The target is an EthD domain-containing protein from Cylindrobasidium torrendii FP15055 ss-10. Its site combines a helical surface with neighbouring strands and loops, and the binder is a 66-residue helical minibinder. All structures and binding outcomes here are computational predictions, untested by experiment.

Target sequence: MVSGSSLDHGRSSTSPTTTTQQLDCYRIMRKYPLSHYPKMLSPGEAPDSINEGRGAMYSYGWIVPCDLLVRAMSPSYEIEDFVEITWKERYPKQHEKYLRKYEDIVAGSRIGPCVDSLDWNVVVVRIMTNRTDEAVRQVMEDKEYLQDIRKLFAGVETIEKDEPVWIRAGIRQIPQNHPLFVPDSASE

Starting binder sequence: SELEKLIKELKELWKKGAPTKEIFKVLEKILKEVGKDRFIDVMKKNQPETIRDSFIVHKFIIQNVQ

Backbone model:
Amino acid sequence: MVSGSSLDHGRSSTSPTTTTQQLDCYRIMRKYPLSHYPKMLSPGEAPDSINEGRGAMYSYGWIVPCDLLVRAMSPSYEIEDFVEITWKERYPKQHEKYLRKYEDIVAGSRIGPCVDSLDWNVVVVRIMTNRTDEAVRQVMEDKEYLQDIRKLFAGVETIEKDEPVWIRAGIRQIPQNHPLFVPDSASE
Amino acid sequence: SELEKLIKELKELWKKGAPTKEIFKVLEKILKEVGKDRFIDVMKKNQPETIRDSFIVHKFIIQNVQ
Repeated sequence: MVSGSSLDHGRSSTSPTTTTQQLDCYRIMRKYPLSHYPKMLSPGEAPDSINEGRGAMYSYGWIVPCDLLVRAMSPSYEIEDFVEITWKERYPKQHEKYLRKYEDIVAGSRIGPCVDSLDWNVVVVRIMTNRTDEAVRQVMEDKEYLQDIRKLFAGVETIEKDEPVWIRAGIRQIPQNHPLFVPDSASE
Repeated sequence: SELEKLIKELKELWKKGAPTKEIFKVLEKILKEVGKDRFIDVMKKNQPETIRDSFIVHKFIIQNVQ
């Protein structure tokens, strides 16, 4: 009898740190339905964390046209490896520093920025998620991390010039309050 | 049709993680088949599932379509 419940593997915490936080995300009821949460926050605003604030998942970073990334990064790198390999290989001290500093809160399975699809020709360059209140506070206060990320994306004007913002994870459209948004009223 | 064959070939190359050079050869054939005016619409209907392959397509567009 007791052994039969082990088949419900995804519901139990089997690894103390990482699995518990992931299972908590699966099992935590957001305070409000997903539609309540803005798709993008204003510069300087921070979301409720997932864990402490029971908020929706957000990515801290930039909305960037794919063409801008390709033009800036492609001459120097094979396009398929430019983010992960460049960060670790070019900035090993910063990679190790931030691995220690952010070990519980690094997006995905890697240390450093990640690129997520938003639309056909637009991506989110994500550098943190709102897992905990501490992660939100640290990434918004850590000027060195932001400066090191901007060096990795040298030539990408959006990343060089704009402050990062919190963008709701999993959206499939450019938020209406983002400068790249094009209204659907072009029929005139 | 020839376009359907080329799209199938492209999807197989994506599935196996083929090099950029091999993907470009098939994209060139698709471009010849449909012309510059329709290429982007064809690729919007047949989007890559990975960021890697999406960037390869956008690199091709910048070099050969724009």

Binder helix 4 lies across the target's helical residues, including C66, V70 and I79, and reaches strand residues V115 to S117. Helix 3 and the following loop meet target W120. Each mutant is built on the running best, initially the starting binder, and all mutations are in the binder.

## Mutant 1: K44D+I56S

According to the structural model, K44D+I56S decreases binding to the target. Beforehand, K44 in helix 3 rests against target W120 and I56 in helix 4 grazes target I79; the mutant cannot be placed reliably. Both replacements are short and polar, so lost hydrocarbon contact is a plausible cause, although their effects cannot be separated.

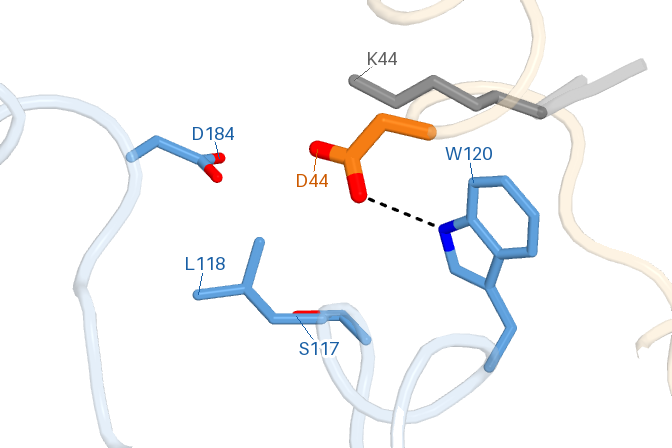
K44D near target S117, L118, W120 and D184, with the old side chain gray, the new one orange and target residues blue, as in all close-ups. Each close-up shows one of several predicted models, with close polar atoms joined by dashes; the text counts only contacts that most of the models share.

## Mutant 2: M43Q+K59E

For the M43Q+K59E variant, the predicted strength of binding shrinks sharply. M43 in helix 3 originally contacts target W120, and K59 in helix 4 contacts target V70. No dependable binding mode emerges afterwards. Glutamine puts an amide beside an aromatic ring and glutamate brings a charge closer to the helix backbone, and either may suit these nonpolar partners poorly.

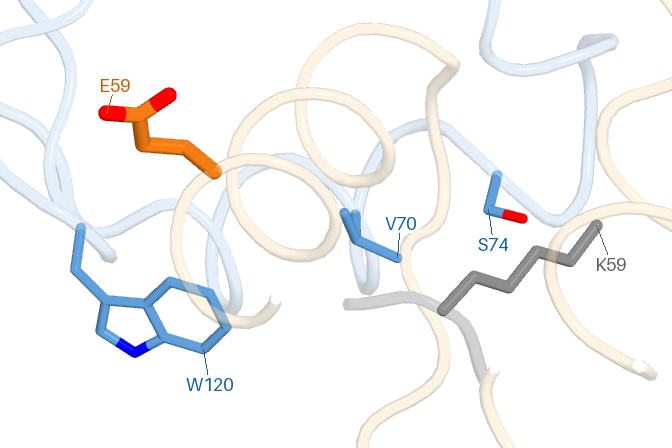
K59E with target V70, S74 and W120, the mutant overlaid on the earlier design's pose.

## Mutant 3: I51Y+I62Y

The I51Y+I62Y variant's computed affinity falls steeply. These isoleucines sit toward opposite ends of helix 4, I51 against target V115, D116 and S117, and I62 against target D67, V70 and R71. With the tyrosines, the complex is uncertain, perhaps because one or both rings are too bulky.

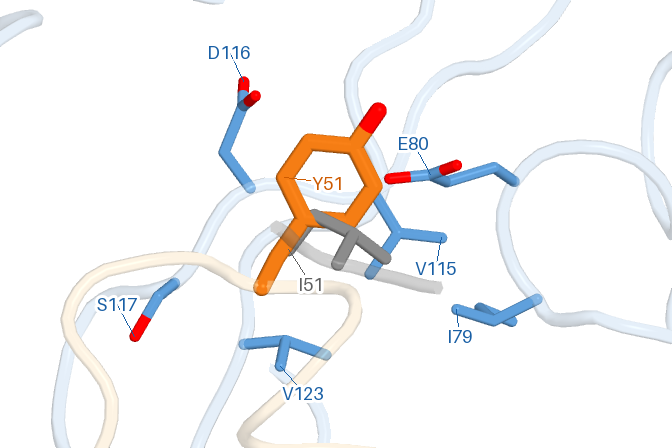
I51Y with target I79, E80, V115, D116, S117 and V123.

## Mutant 4: M43S+K59H

In comparison to the running best, the binder carrying M43S+K59H shows a large loss of predicted affinity. Its placement is unresolved. Serine probably cannot cover target W120 as methionine does, and histidine lacks the flexible chain that lysine lays against target V70.

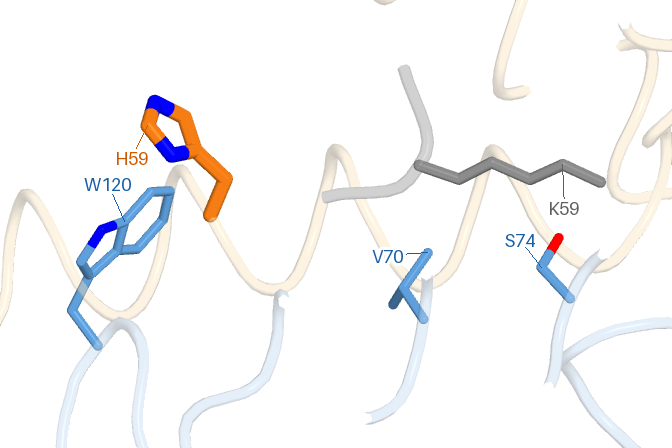
K59H with target V70, S74 and W120, the mutant superimposed on the earlier design's pose.

## Mutant 5: I51N+I61M

If I51N+I61M is introduced, binding is expected to weaken greatly. In the running best, I51 meets the target's V115 to S117 stretch, while I61 in helix 4 only brushes target W120. The mutant has no trustworthy pose. Burying a polar asparagine against the strand could be costly, but methionine may also contribute.

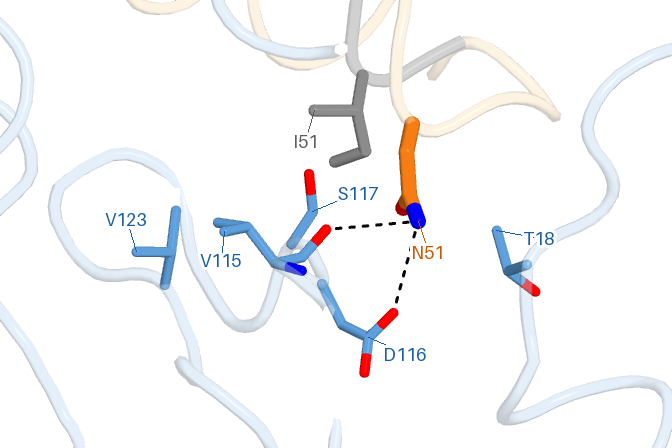
I51N with target T18, V115, D116, S117 and V123.

## Mutant 6: K44A+I61V

The K44A+I61V variant shows poorer predicted binding. Both mutations shorten side chains that border target W120, K44 closely and I61 marginally. The new contacts cannot be assigned, but thinner coverage of the tryptophan is a reasonable inference.

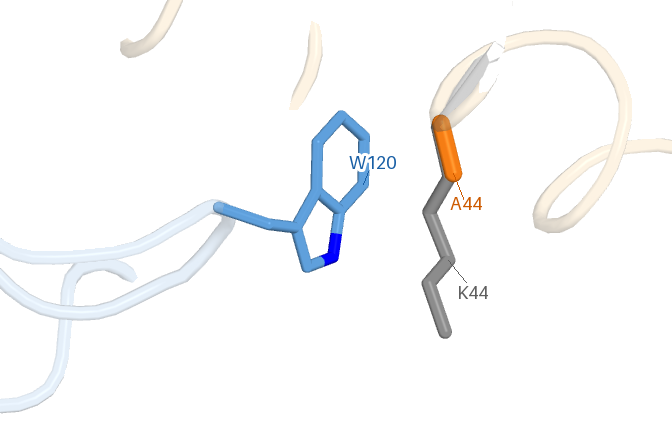
K44A beside target W120, the mutant overlaid on the earlier design's pose.

## Mutant 7: I51V+R52S

According to the structural model, I51V+R52S greatly decreases binding, and the binder's position becomes uncertain. Valine trims the side chain facing target V115 to S117. Serine removes the charge with which R52, in helix 4, forms a salt bridge to target E80. The latter is the more drastic chemical change, but this pair cannot apportion the loss.

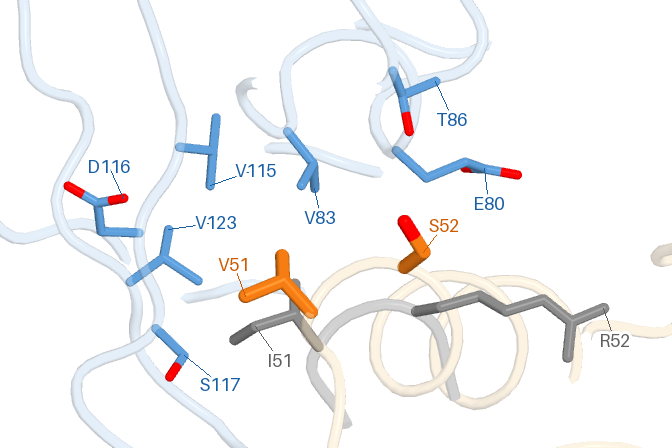
I51V+R52S with target E80, V83, T86, V115, D116, S117 and V123.

## Mutant 8: F55I

For the F55I variant, the modelled strength of binding shrinks. F55, midway along helix 4, occupies a hydrophobic patch formed by target C66, L69, V70, I79, F82 and V123; with isoleucine, no clear binding mode is found. Isoleucine is also nonpolar, so shape may be the problem: it branches next to the backbone, which limits its reach and is less favorable in a helix.

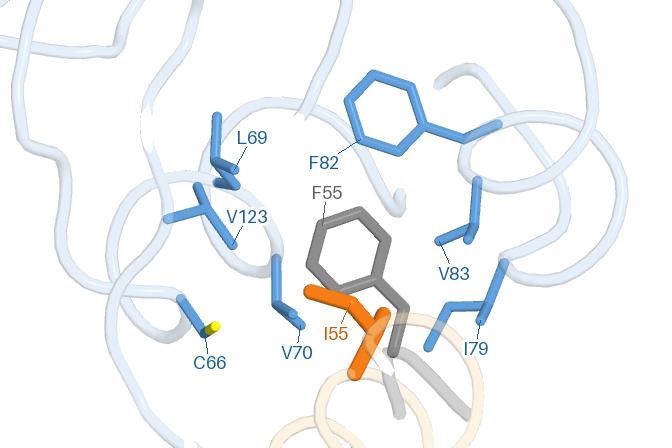
F55I with target C66, L69, V70, I79, F82, V83 and V123.

## Mutant 9: Q66E

The Q66E variant's predicted affinity increases. Q66, the binder's last residue, has no persistent target contact, whereas E66 forms a salt bridge with target R71. Glutamate is nearly the same size as glutamine, so the gain likely comes from its negative charge securing this end of the binder. Q66E is carried forward.

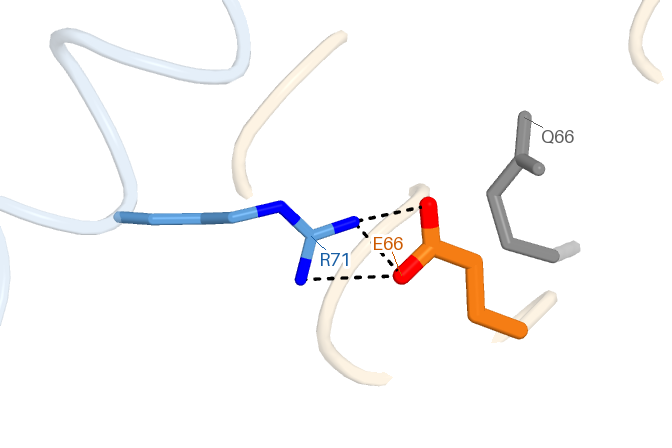
Q66E beside target R71.

## Mutant 10: R52S

Compared with the running best, now carrying Q66E, the binder with R52S shows a large loss of computed affinity. In this background R52 only skims target E80 and V83, and S52 keeps a faint contact with E80. So small a difference in contacts does not explain the drop, although lost electrostatic attraction to E80 may play a part.

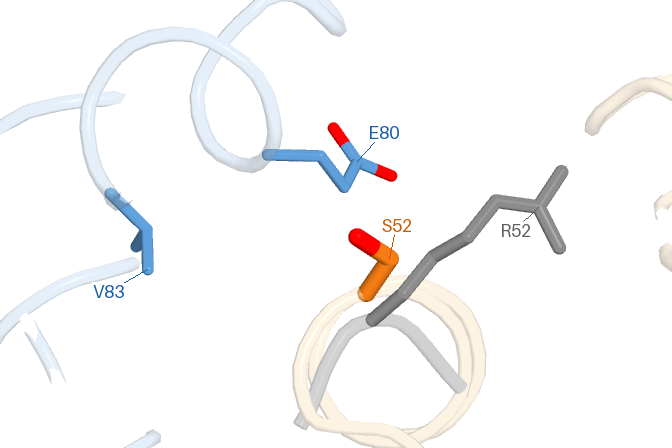
R52S with target E80 and V83.

## Mutant 11: R52A+F55S

If R52A+F55S is introduced, binding is predicted to weaken severely. Alanine removes the positive charge near target E80, and serine replaces the ring that contacts target C66, L69, V70, F82, V83 and V123. The mutant cannot be positioned with any certainty. A small polar residue would presumably leave this hydrophobic patch unfilled, but the change at 52 could itself be costly.

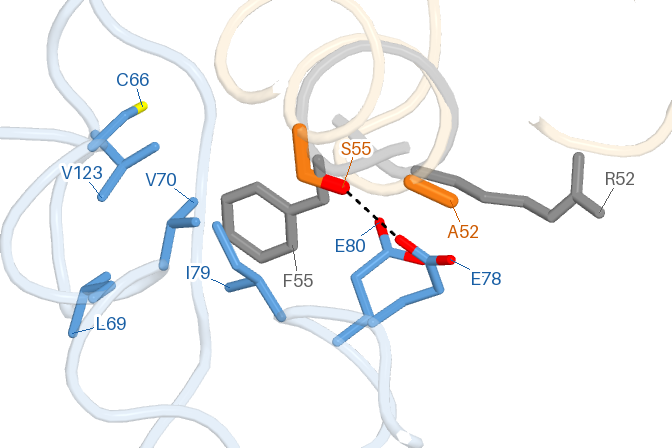
R52A+F55S with target C66, L69, V70, E78, I79, E80 and V123.

## Mutant 12: R52K+K59N

The R52K+K59N variant shows poorer modelled binding. K52 keeps the positive charge but has none of arginine's light contact with target E80 and V83. K59 lies along target V70 and I79 and hydrogen-bonds to target S74, whereas N59 retains only V70. Both replacements may lack the necessary reach.

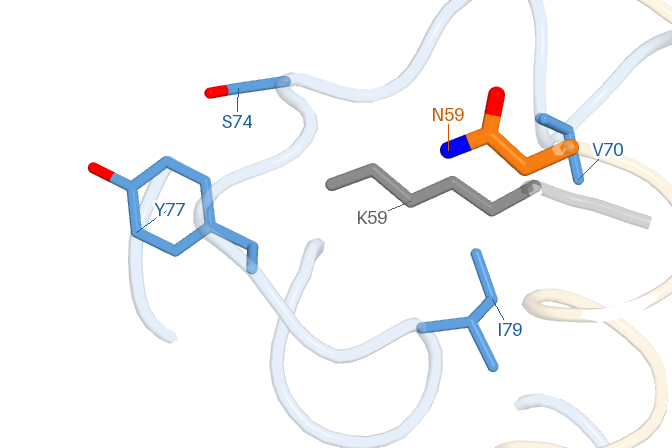
K59N with target V70, S74, Y77 and I79.

## Mutant 13: I56W

According to the structural model, I56W strongly decreases binding. I56 sits against target I79, but the tryptophan contacts target E78 instead. Elsewhere, binder P48 loses target W120, F55 loses target F82, and K59 loses target I79. These scattered losses suggest that the large ring shifts the binder on the site.

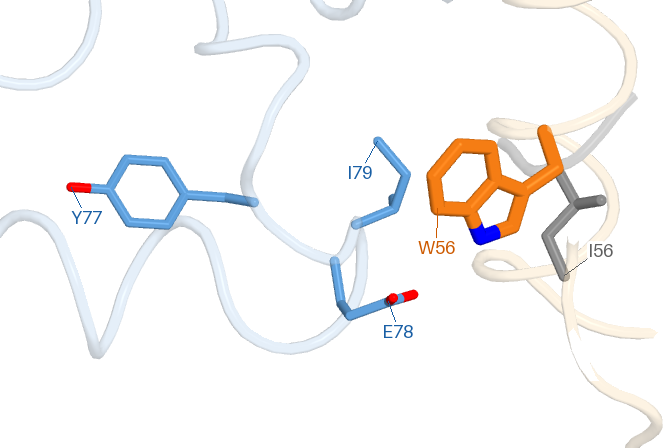
I56W with target Y77, E78 and I79.

## Mutant 14: K44R+E66P

For the K44R+E66P variant, the expected strength of binding shrinks. R44 makes fuller contact with target W120 than K44, which only grazes it in the running best. P66, however, forms no lasting contact, and the salt bridge to target R71 disappears. Losing that bridge probably outweighs any benefit from arginine, in line with the Q66E result.

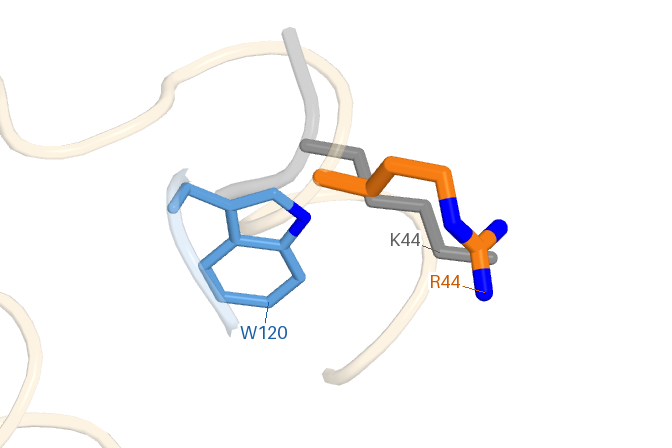
K44R beside target W120.

## Mutant 15: M43F+H58N

The M43F+H58N variant's modelled affinity drops markedly. F43 contacts target W120, as methionine does. H58 in helix 4 fits against target C66, W120 and N121, hydrogen-bonding to the W120 backbone and to N121, while N58 keeps only the C66 contact. The lost hydrogen bonds and ring contacts are the likelier cause, though phenylalanine is not tested alone.

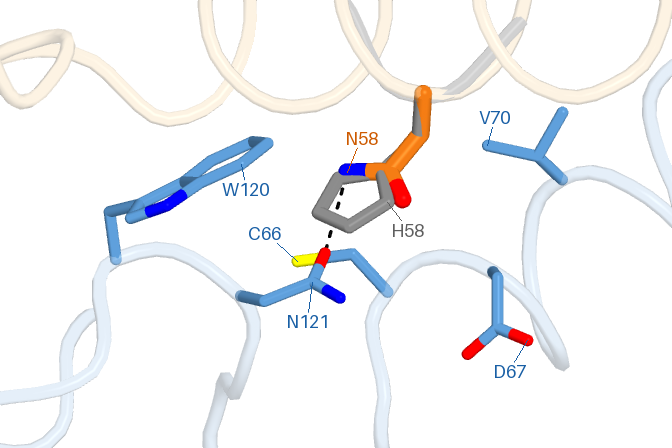
H58N with target C66, D67, V70, W120 and N121, the old binder overlaid on the new pose.

## Mutant 16: M43I+F55L

Relative to the running best, the binder carrying M43I+F55L shows a gain in predicted affinity. I43 preserves the contact with target W120, and binder I61 now also lies against that ring. L55 keeps target C66, V70 and F82 and adds I79, while giving up L69, V83 and V123. Leucine branches farther from the backbone than isoleucine and favors helices, which may explain the contrast with F55I. Neither mutation is isolated, and both are carried forward.

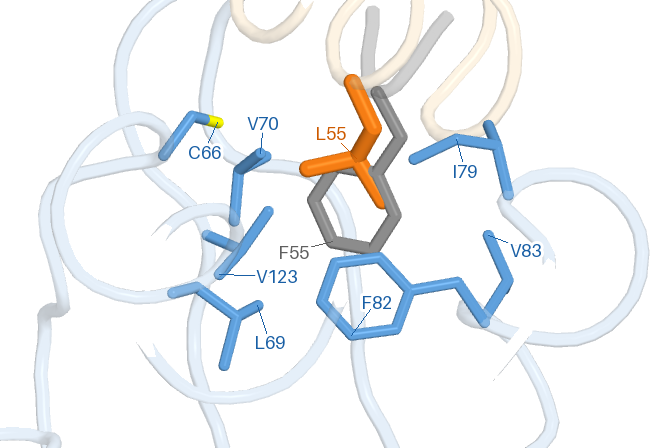
F55L with target C66, L69, V70, I79, F82, V83 and V123.

## Mutant 17: E49K+I51A

If E49K+I51A is introduced, binding is expected to improve. E49, in the loop before helix 4, has no stable target contact, while K49 lightly meets target S117 and R172. A51 loses target V83 but still contacts V115, D116 and S117. Binder K44 also settles against target W120, and L55 reaches target L69. A small, helix-favoring alanine may let the binder seat more closely, and lysine may complement nearby acidic residues, but their shares are unknown. Both are retained.

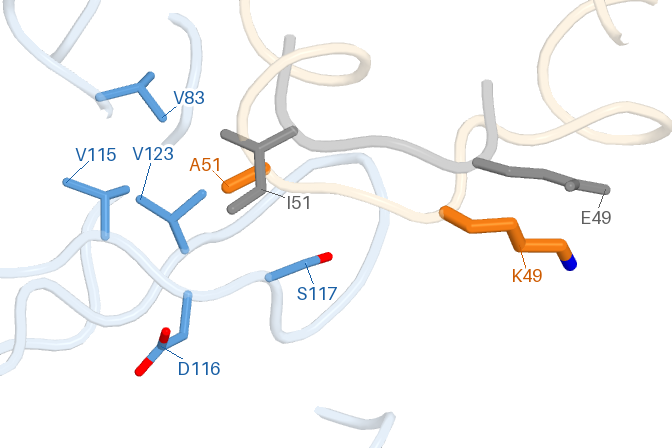
E49K+I51A with target V83, V115, D116, S117 and V123.

## The final design and what the target favors

The best design overall carries M43I+E49K+I51A+F55L+Q66E. It has a confidently modelled interface and is predicted to bind far better than the starting binder.

Final binder sequence: SELEKLIKELKELWKKGAPTKEIFKVLEKILKEVGKDRFIDVIKKNQPKTARDSLIVHKFIIQNVE

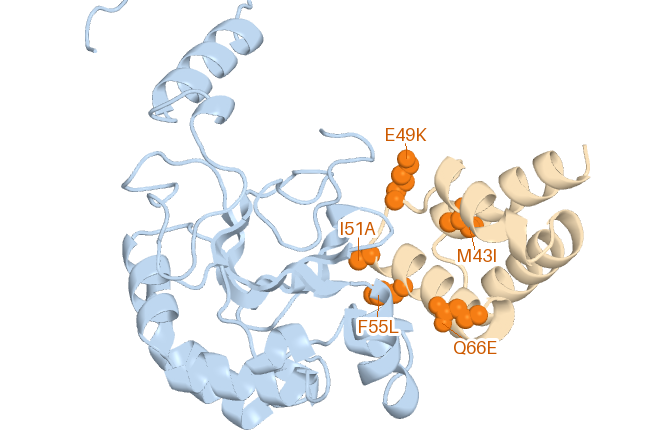
The whole final complex, with the target pale blue, the binder pale orange and side chains that differ from the start as orange spheres.

The predictions favor aliphatic side chains on the target's hydrophobic helical surface: leucine at binder position 55 against C66, L69, V70 and I79, isoleucine at 56 against I79, and isoleucine at 62 against D67, V70 and R71. Alanine at 51, tested together with K49, suits the target's V115 to S117 strand. Target W120 is best surrounded, here by binder I43, K44, Q47, P48, S54 and I61, with H58 adding hydrogen bonds to its backbone and to target N121.

Around this core, the predictions favor long or charged side chains with matching partners. Binder R52 pairs with target E80, which also accepts a hydrogen bond from binder T20. Binder K59 spans target V70 and I79 to reach S74, and binder E66 pairs with target R71.

Single mutations argue against serine at binder position 52, isoleucine at 55 and tryptophan at 56. Paired mutations argue, less conclusively, against polar residues at 43, 51 and 55, tyrosine at 51 or 62, shorter side chains at 44, 58 and 59, and loss of the negative charge at 66.